Biochemist: The target is an Rrf2 family transcriptional regulator from Synergistota: MAKVAGFSEATYIGLHAMVLIAQKNGERISIRDMAEAMCVSEAHLAKVVMRLAHTGLISTTRGPGGGAVLAKKPKEISFLDIVEAIEGPLENSNCVFGKSKCSHNECIFGDFLVKMTKEAKEWLRSKTLDGFLKKT

The starting antibody Fv is: VH: EVQLVESGGGLIQPGGSLRLSCAASGLDFSDRATSWVRQAPGKGLEWVSVLYSSGSTYYAGSVKGRFTISRDNSKNTLYLQMNSLRAEDTAVYYCARAFGPYIMYVWGQGTTVTVSS VL: DIQMTQSPSSLSASVGDRVTITCRASQSDQEFANWYQQKPGKAPKLLIYAADLLYSGVPSRFSGSGSGTDFTLTISSLQPEDFATYYCQQFSPRREYTFGPGTKVDIK

Computed backbone of the complex, before any changes:
């Protein structure tokens, strides 16, 4: 089935990784342990984790006891922050190519893509990592 | 098209107060982090304050206790209330919108604040 | 506290030259850099984010690289419109946003 949102695999991996890191409640989690928990290759996850670190959402350390931890409070990190850190900004654009101007006088999709983008952004912003913390 | 327009700059005496405004079009302030960044004449960029979409606020040490960042979502406007102004606060003040949430991808044109006796 | 440096502080180069600007943070827990271009009298514009990602609409002659505390902006073939000051930016949980001091690029 085709995806409506069209996010990369890296974005979906990034979202799951961030939730897993948040669930550690400030304790570091290694790339290996995350990859095992998520059933993804360690190499692929390492690239995604590096991207998240490079956007400033997580902090990583090497060596024994090392791994990833959130760089901000869980309530301050939304799913939108994570998605946009990997995909770039989800603006209210009506162009599937991401252009601010189209060679056509009117977009063939009308306002469908604008509405879909707005709804996706609102939902993603409403989901913060503190909503996924383990209570017990 | 996304635009930010700052206003409220001017000449003020040391110890005075001033409120800067940043009006947005083509975006909602509430969905992303928005910052004030300043630049003194002939100097580099200096981050001043941020308001995250969560409502959390943070300030550079040089302005903490004197400046307050806020927004009015009904007017889609970001504010910087500046109190107890000093000569070293003289700068062009930019508002900047971020994604991810630290990447400042939209900047206003700036408004100039001059603090002198 | 985290200190940031940029090297060089200024340079002059000819159109067509390859230009390299470096940014260094004093601590290794700063693992990213965003790069901004500012022309005189204008607001900054985003060029590169997350160390190596080119922002939409930025010419492909700009590229970023680096990790850890050291990051590099490269202009593969300098153009007249690249005459500007370039800033790196990082953040820290305690400091939020930190800008480097800037590198001014003058065209000979």
């Amino acid at each position: 089935m085709a995806k409506v949102a069209g996010f990369s695999e890296a974005t979906y991996i990034g979202l799951h990784a961030m939730v897993l890191i948040a669930q550690k409640n400030g304790e570091r989690i290694s790339i290996r342990d995350m990859a095992e928990a998520m059933c993804v290759s360690e190499a692929h996850l390492a690239k995604v984790v590096m991207r998240l670190a490079h956007t400033g959402l997580i902090s990583t350390t090497r060596g024994p006891g090392g791994g990833a931890v959130l760089a901000k409070k869980p309530k301050e990190i939304s799913f939108l922050d994570i998605v946009e850190a990997i995909e770039g900004p989800l603006e209210n654009s009506n162009c599937v190519f991401g252009k601010s101007k189209c060679s056509h006088n009117e977009c063939i999709f009308g306002d469908f893509l604008v509405k879909m983008t707005k709804e996706a952004k609102e939902w993603l912003r409403s989901k913060t990592l503190d909503g996924f913390l383990k209570k017990t | 098209e996304v635009q930010l327009v700052e206003s409220g700059g001017g000449l003020i005496q040391p110890g005075g107060s001033l409120r800067l405004s940043c009006a947005a079009s083509g975006l909602d302030f509430s969905d992303r982090a928005t910052s004030w960044v300043r630049q003194a004449p002939g100097k580099g960029l200096e981050w001043v304050s941020v308001l995250y979409s969560s409502g959390s606020t943070y300030y550079a040490g040089s302005v903490k206790g004197r400046f307050t960042i806020s927004r009015d979502n009904s007017k889609n406007t970001l504010y910087l209330q500046m109190n107890s102004l000093r000569a070293e606060d003289t700068a062009v003040y930019y508002c900047a919108r971020a994604f991810g949430p630290y990447i400042m991808y939209v900047w206003g044109q700036g408004t100039t604040v001059t603090v002198s006796s | 506290d985290i200190q940031m440096t940029q090297s060089p502080s200024s340079l002059s180069a000819s159109v067509g030259d390859r230009v390299t600007i470096t940014c260094r943070a004093s601590q290794s827990d700063q693992e990213f850099a965003n790069w901004y271009q500012q022309k005189p009298g204008k607001a900054p514009k985003l060029l590169i984010y997350a160390a190596d990602l080119l922002y939409s609409g930025v010419p492909s002659r700009f590229s970023g690289s680096g990790s850890g505390t050291d990051f590099t902006l490269t202009i593969s073939s300098l153009q007249p419109e690249d005459f500007a000051t370039y800033y790196c930016q990082q953040f820290s949980p305690r400091r939020e946003y930190t800008f480097g001091p800037g590198t001014k690029v003058d065209i000979k």

Where do they meet?

Structural biologist: On a largely helical surface running from R51 and H54, past K72 and E76, to E84, P89 and K121. These structures and outcomes are predictions, and real binding may differ. H: and L: mark the antibody's heavy and light chains, each numbered sequentially; target residues have no prefix. The template is the best design so far.

Biochemist: The first trial is H:R32L+H:F99M+L:F32Y. H:R32 pairs with E84 and E91, H:F99 rests on E84, G88 and P89, and L:F32 covers H54, T55 and G56. Does predicted binding change at all?

Structural biologist: Yes, it weakens, and no reliable pose emerges. Leucine cannot form arginine's salt bridges, a plausible cost, though the substitutions aren't tested separately here.

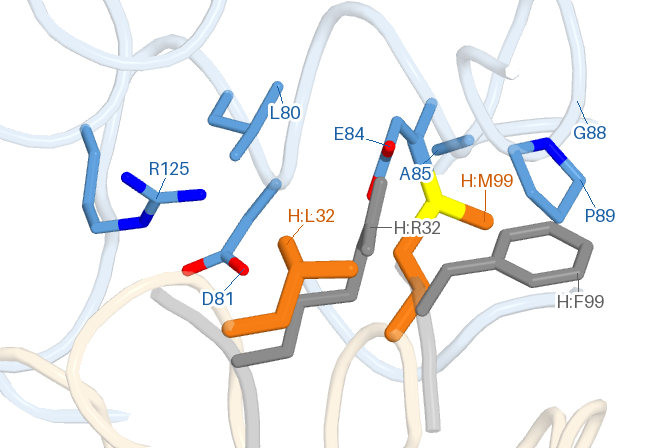
H:R32L and H:F99M near E84, G88 and P89, with old side chains gray, new ones orange and target residues blue. Dashes in these pictures mark polar contacts in a single prediction; the text goes by what most predictions agree on, which may be fewer bonds.

Biochemist: H:F99V+L:Y49R+L:F91S replaces H:F99 and two aromatics that graze the target, L:Y49 at A85 and G88, and L:F91 at T55, G56 and A71. Does it weaken the predicted interaction?

Structural biologist: Yes, and the placement is uncertain. Removing three rings may sacrifice too much packing surface.

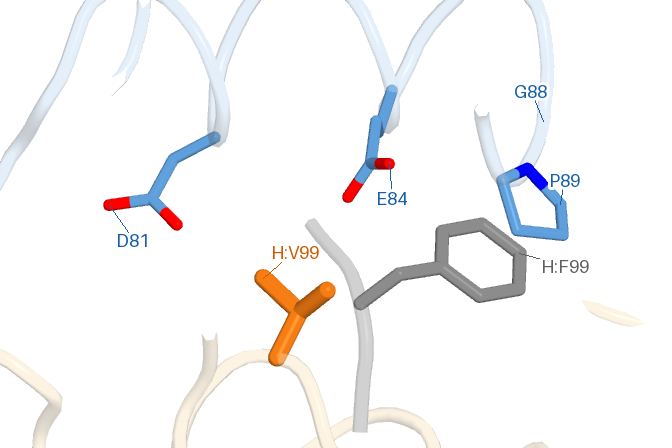
H:F99V beside E84, G88 and P89, overlaid on the template's pose.

Biochemist: H:F99R+H:Y102T+L:F32H changes H:F99, L:F32 and H:Y102, which lies against G56 and K72. Is it predicted to strengthen or weaken binding?

Structural biologist: To weaken it, again without a dependable pose. All three losing variants replace H:F99, suggesting its ring suits the flat G88–P89 surface, but each has other changes.

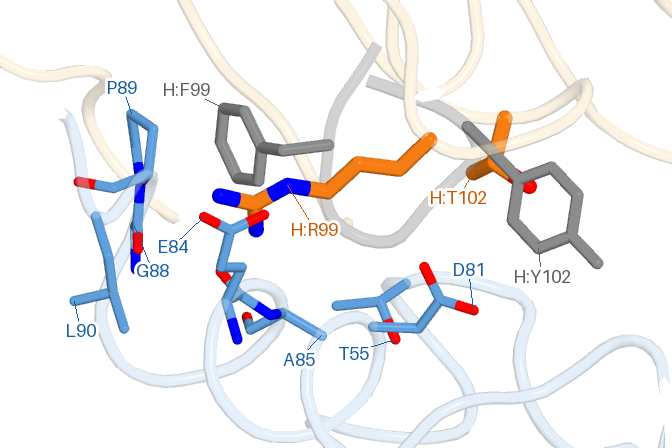
H:F99R and H:Y102T with T55, E84 and P89, overlaid on the template's pose.

Biochemist: L:P93A alters a CDR-L3 proline that only brushes A71. Is predicted binding up, down or flat?

Structural biologist: Down, with no trustworthy pose. So faint a contact hardly explains that; proline may be holding the loop's shape.

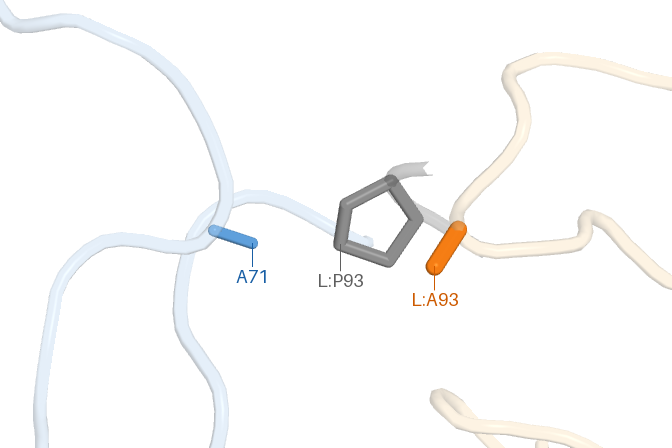
L:P93A beside A71.

Biochemist: H:P101 in CDR-H3 sits against L57 and D81. Does H:P101G do anything to predicted binding?

Structural biologist: It weakens it, and the pose is unresolved. Glycine probably costs both packing and loop rigidity. The starting design remains the template.

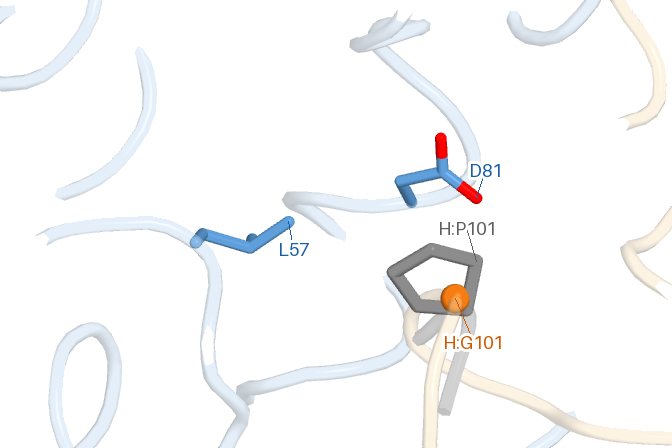
H:P101G beside L57 and D81.

Biochemist: In H:G100A+L:R95D, the glycine skims T55, L57, D81, E84 and A85, while the arginine has no lasting target contact. Does the modelled interaction weaken?

Structural biologist: No, it tightens. H:A100 settles against A85 and H:D31 gains contact with R125, although the H:R32–E91 salt bridge and H:P101–L57 packing go. The methyl may fill a small gap, but L:D95, despite making no steady contact, could contribute. This becomes the template.

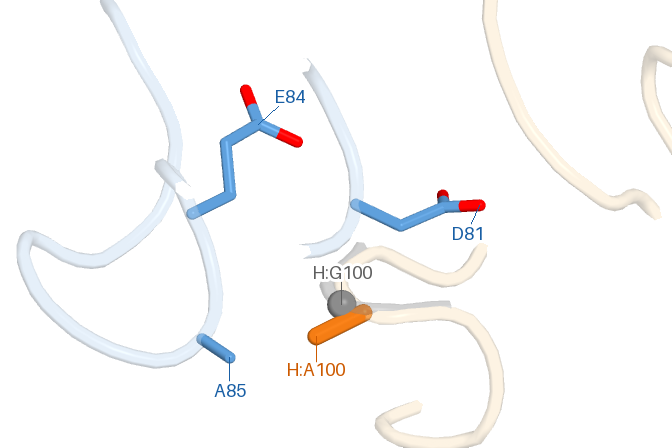
H:G100A near D81, E84 and A85.

Biochemist: Next is H:Y102A+L:E31Y+L:L53T. H:Y102 contacts G56 and K72, L:E31 grazes A53, H54, T60 and R62, and L:L53 leans on R51. Stronger or weaker in the prediction?

Structural biologist: Stronger. L:T53 keeps the R51 packing and adds a hydrogen bond, which leucine's side chain cannot offer. H:A102 only brushes T55, and L:Y31 brushes H54 and T60. The new bond may help, though it isn't isolated. All three carry forward.

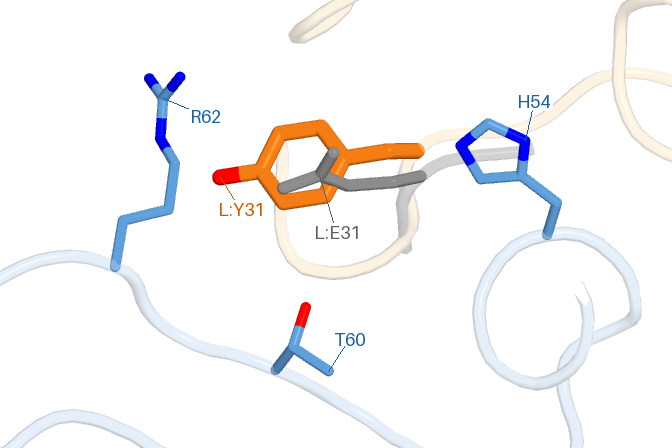
L:E31Y near H54, T60 and R62.

Biochemist: L:F32Y alone adds a hydroxyl to the CDR-L1 ring covering H54, T55 and G56. Up, down or flat for computed binding?

Structural biologist: Down. Tyrosine keeps H54 and G56 but loses T55, perhaps because there is little room for the hydroxyl.

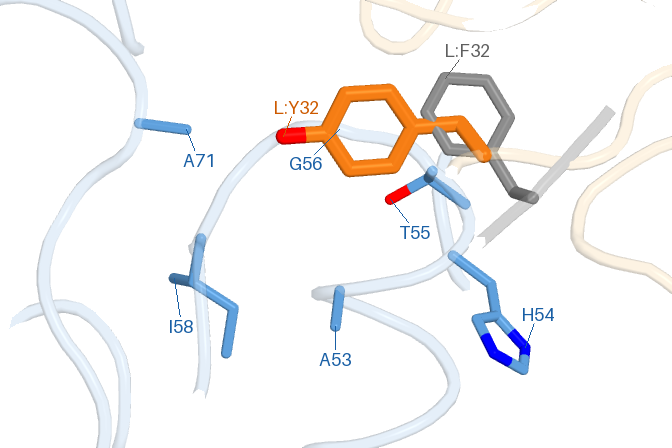
L:F32Y beside H54, T55 and G56.

Biochemist: L:F32G removes that same ring altogether. Does it affect predicted binding?

Structural biologist: Yes, it strengthens it. L:G32 forms a backbone-to-backbone hydrogen bond with H54, and neighboring L:Y31 now rests on S59. Shedding bulk seems to let the loop approach more closely, which also fits the tyrosine result. This is the new template.

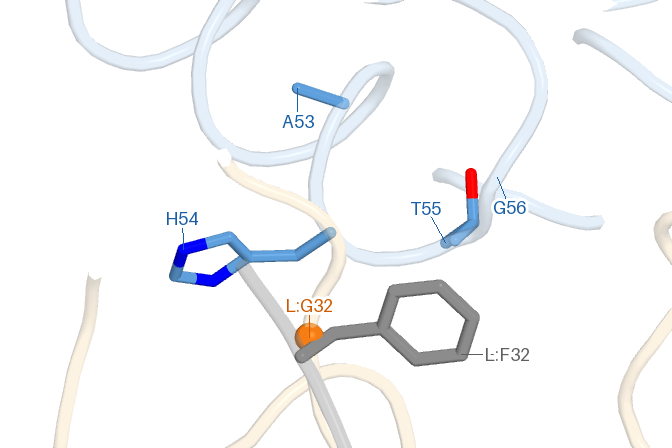
L:F32G beside H54, T55 and G56.

Biochemist: H:F99M+L:Y55H+L:F91H changes H:F99 on its G88–P89 patch, L:Y55 against P89, and L:F91, now against G56 and K72. Does it weaken the predicted interaction?

Structural biologist: Yes, greatly, leaving no credible pose. Aromatic rings stack well on proline and glycine, and methionine and the smaller, more polar histidines may be poor replacements. The blame can't be divided.

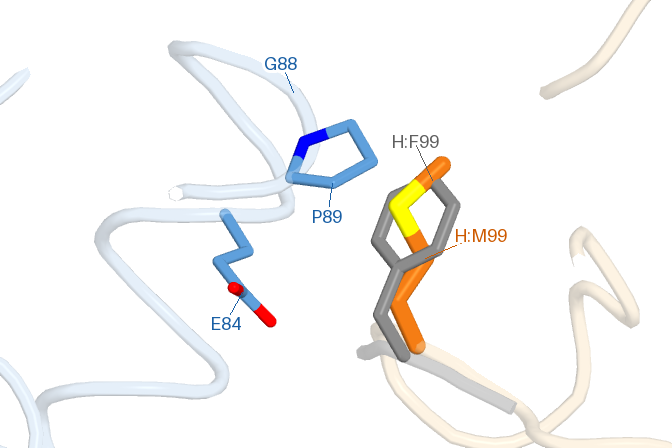
H:F99M near E84, G88 and P89.

Biochemist: L:T53N+L:Y55M+L:F91Y alters the threonine bonded to R51, the ring on P89 and the ring on G56 and K72. Is binding expected to strengthen or weaken?

Structural biologist: To weaken sharply. L:N53 keeps the R51 hydrogen bond but loses the packing, and L:M55 scarcely reaches P89. L:Y91 keeps its contacts and adds hydrogen bonds to K72 and the A71 backbone, while L:P93 closes on A71. Those gains apparently don't offset the lost packing, or the hydroxyl has a cost of its own.

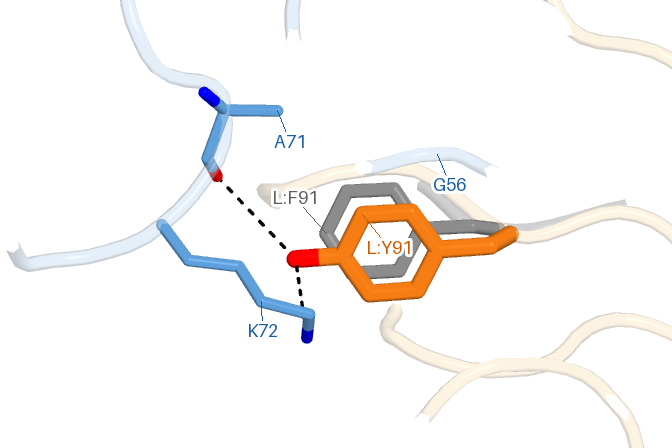
L:F91Y beside G56, A71 and K72.

Biochemist: In H:D31Q+L:D29N+L:G32Y, H:D31 pairs with K121 and touches R125, L:D29 grazes S59, and L:G32 bonds to the H54 backbone. Predicted binding: up, down or flat?

Structural biologist: Far down, and the antibody can't be placed reliably. Glutamine lacks the charge that complements K121, and tyrosine restores bulk near H54; either could matter, as could L:D29N.

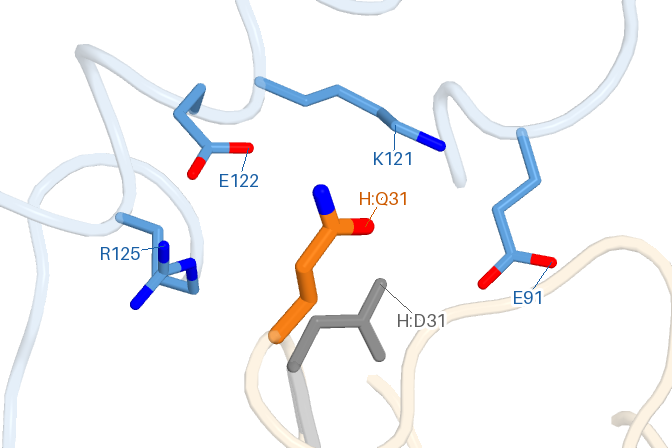
H:D31Q near K121 and R125.

Biochemist: For H:S56D+L:S92D+L:Y97F, H:S56 touches and hydrogen-bonds to E76, while neither light-chain residue has a steady target contact. Any effect on predicted binding?

Structural biologist: Yes, it strengthens. H:D56 forms a salt bridge with K75 while staying against the like-charged E76. That pairing may outweigh the repulsion, though L:D92 and L:F97, still without steady contacts, could act indirectly. All three join the template.

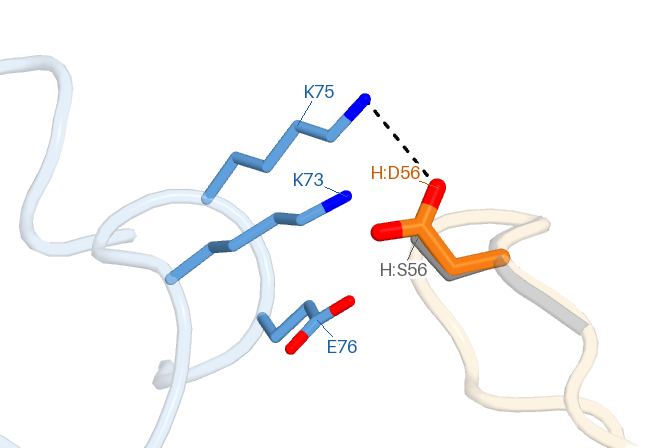
H:S56D beside K75 and E76.

Biochemist: H:D56W+L:D29N+L:F91Y replaces K75's partner, the aspartate whose backbone now bonds to T60's, and the ring on G56 and K72. Does the modelled interaction weaken?

Structural biologist: Yes, by a lot. H:W56 lies against K75 and E76 without a salt bridge, and L:N29 loses steady contact. L:Y91 keeps G56 and trades K72 packing for a hydrogen bond. H:Y52 loses its bond to K72 and H:Y58 lets go of E76, so the tryptophan may be disturbing CDR-H2.

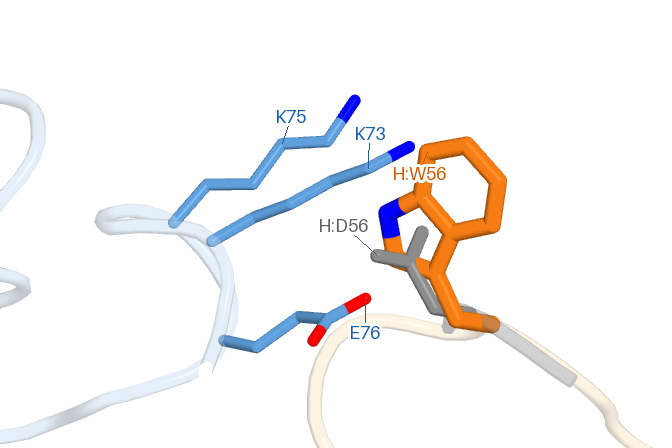
H:D56W beside K75 and E76.

Biochemist: Which design is best overall?

Structural biologist: The template carrying H:S56D+H:G100A+H:Y102A+L:E31Y+L:F32G+L:L53T+L:S92D+L:R95D+L:Y97F. It is predicted to bind far better than the start, with a confidently modelled interface: VH: EVQLVESGGGLIQPGGSLRLSCAASGLDFSDRATSWVRQAPGKGLEWVSVLYSSGDTYYAGSVKGRFTISRDNSKNTLYLQMNSLRAEDTAVYYCARAFAPAIMYVWGQGTTVTVSS VL: DIQMTQSPSSLSASVGDRVTITCRASQSDQYGANWYQQKPGKAPKLLIYAADTLYSGVPSRFSGSGSGTDFTLTISSLQPEDFATYYCQQFDPRDEFTFGPGTKVDIK

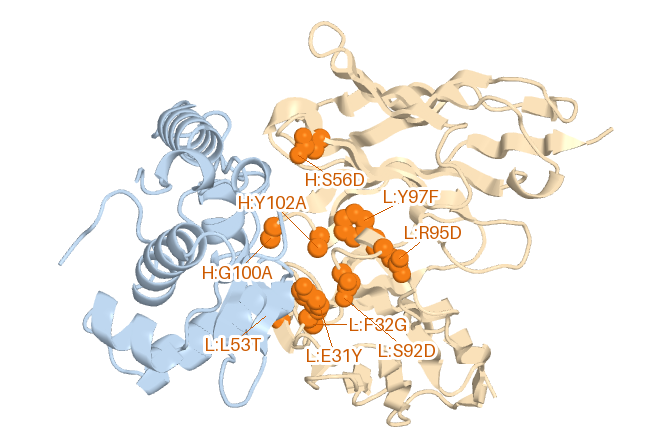
The final complex, with the target pale blue, the binder pale orange and side chains that differ from the start as orange spheres.

Biochemist: So what does this target want from a binder?

Structural biologist: The predictions favor aromatic rings on its glycine and proline surfaces: H:F99 and L:Y55 around P89, and L:F91 and L:Y31 around G56. They favor small residues where the approach is close, with L:G32 at H54 and H:A100 at A85, and prolines at H:101 and L:93. Charges pair up around these: H:D31 with K121, H:R32 with E84, H:D56 with K75 and L:E96 with K72. L:T53, H:Y52 and H:Y58 combine packing with hydrogen bonds to R51, K72 and E76 respectively.

The clearest things to avoid, each tested alone, are a ring at L:32, glycine at H:101 and alanine at L:93. Replacing H:F99, L:Y55 or L:F91, or removing a paired charge, also looks unfavorable, though that evidence comes only from combined substitutions.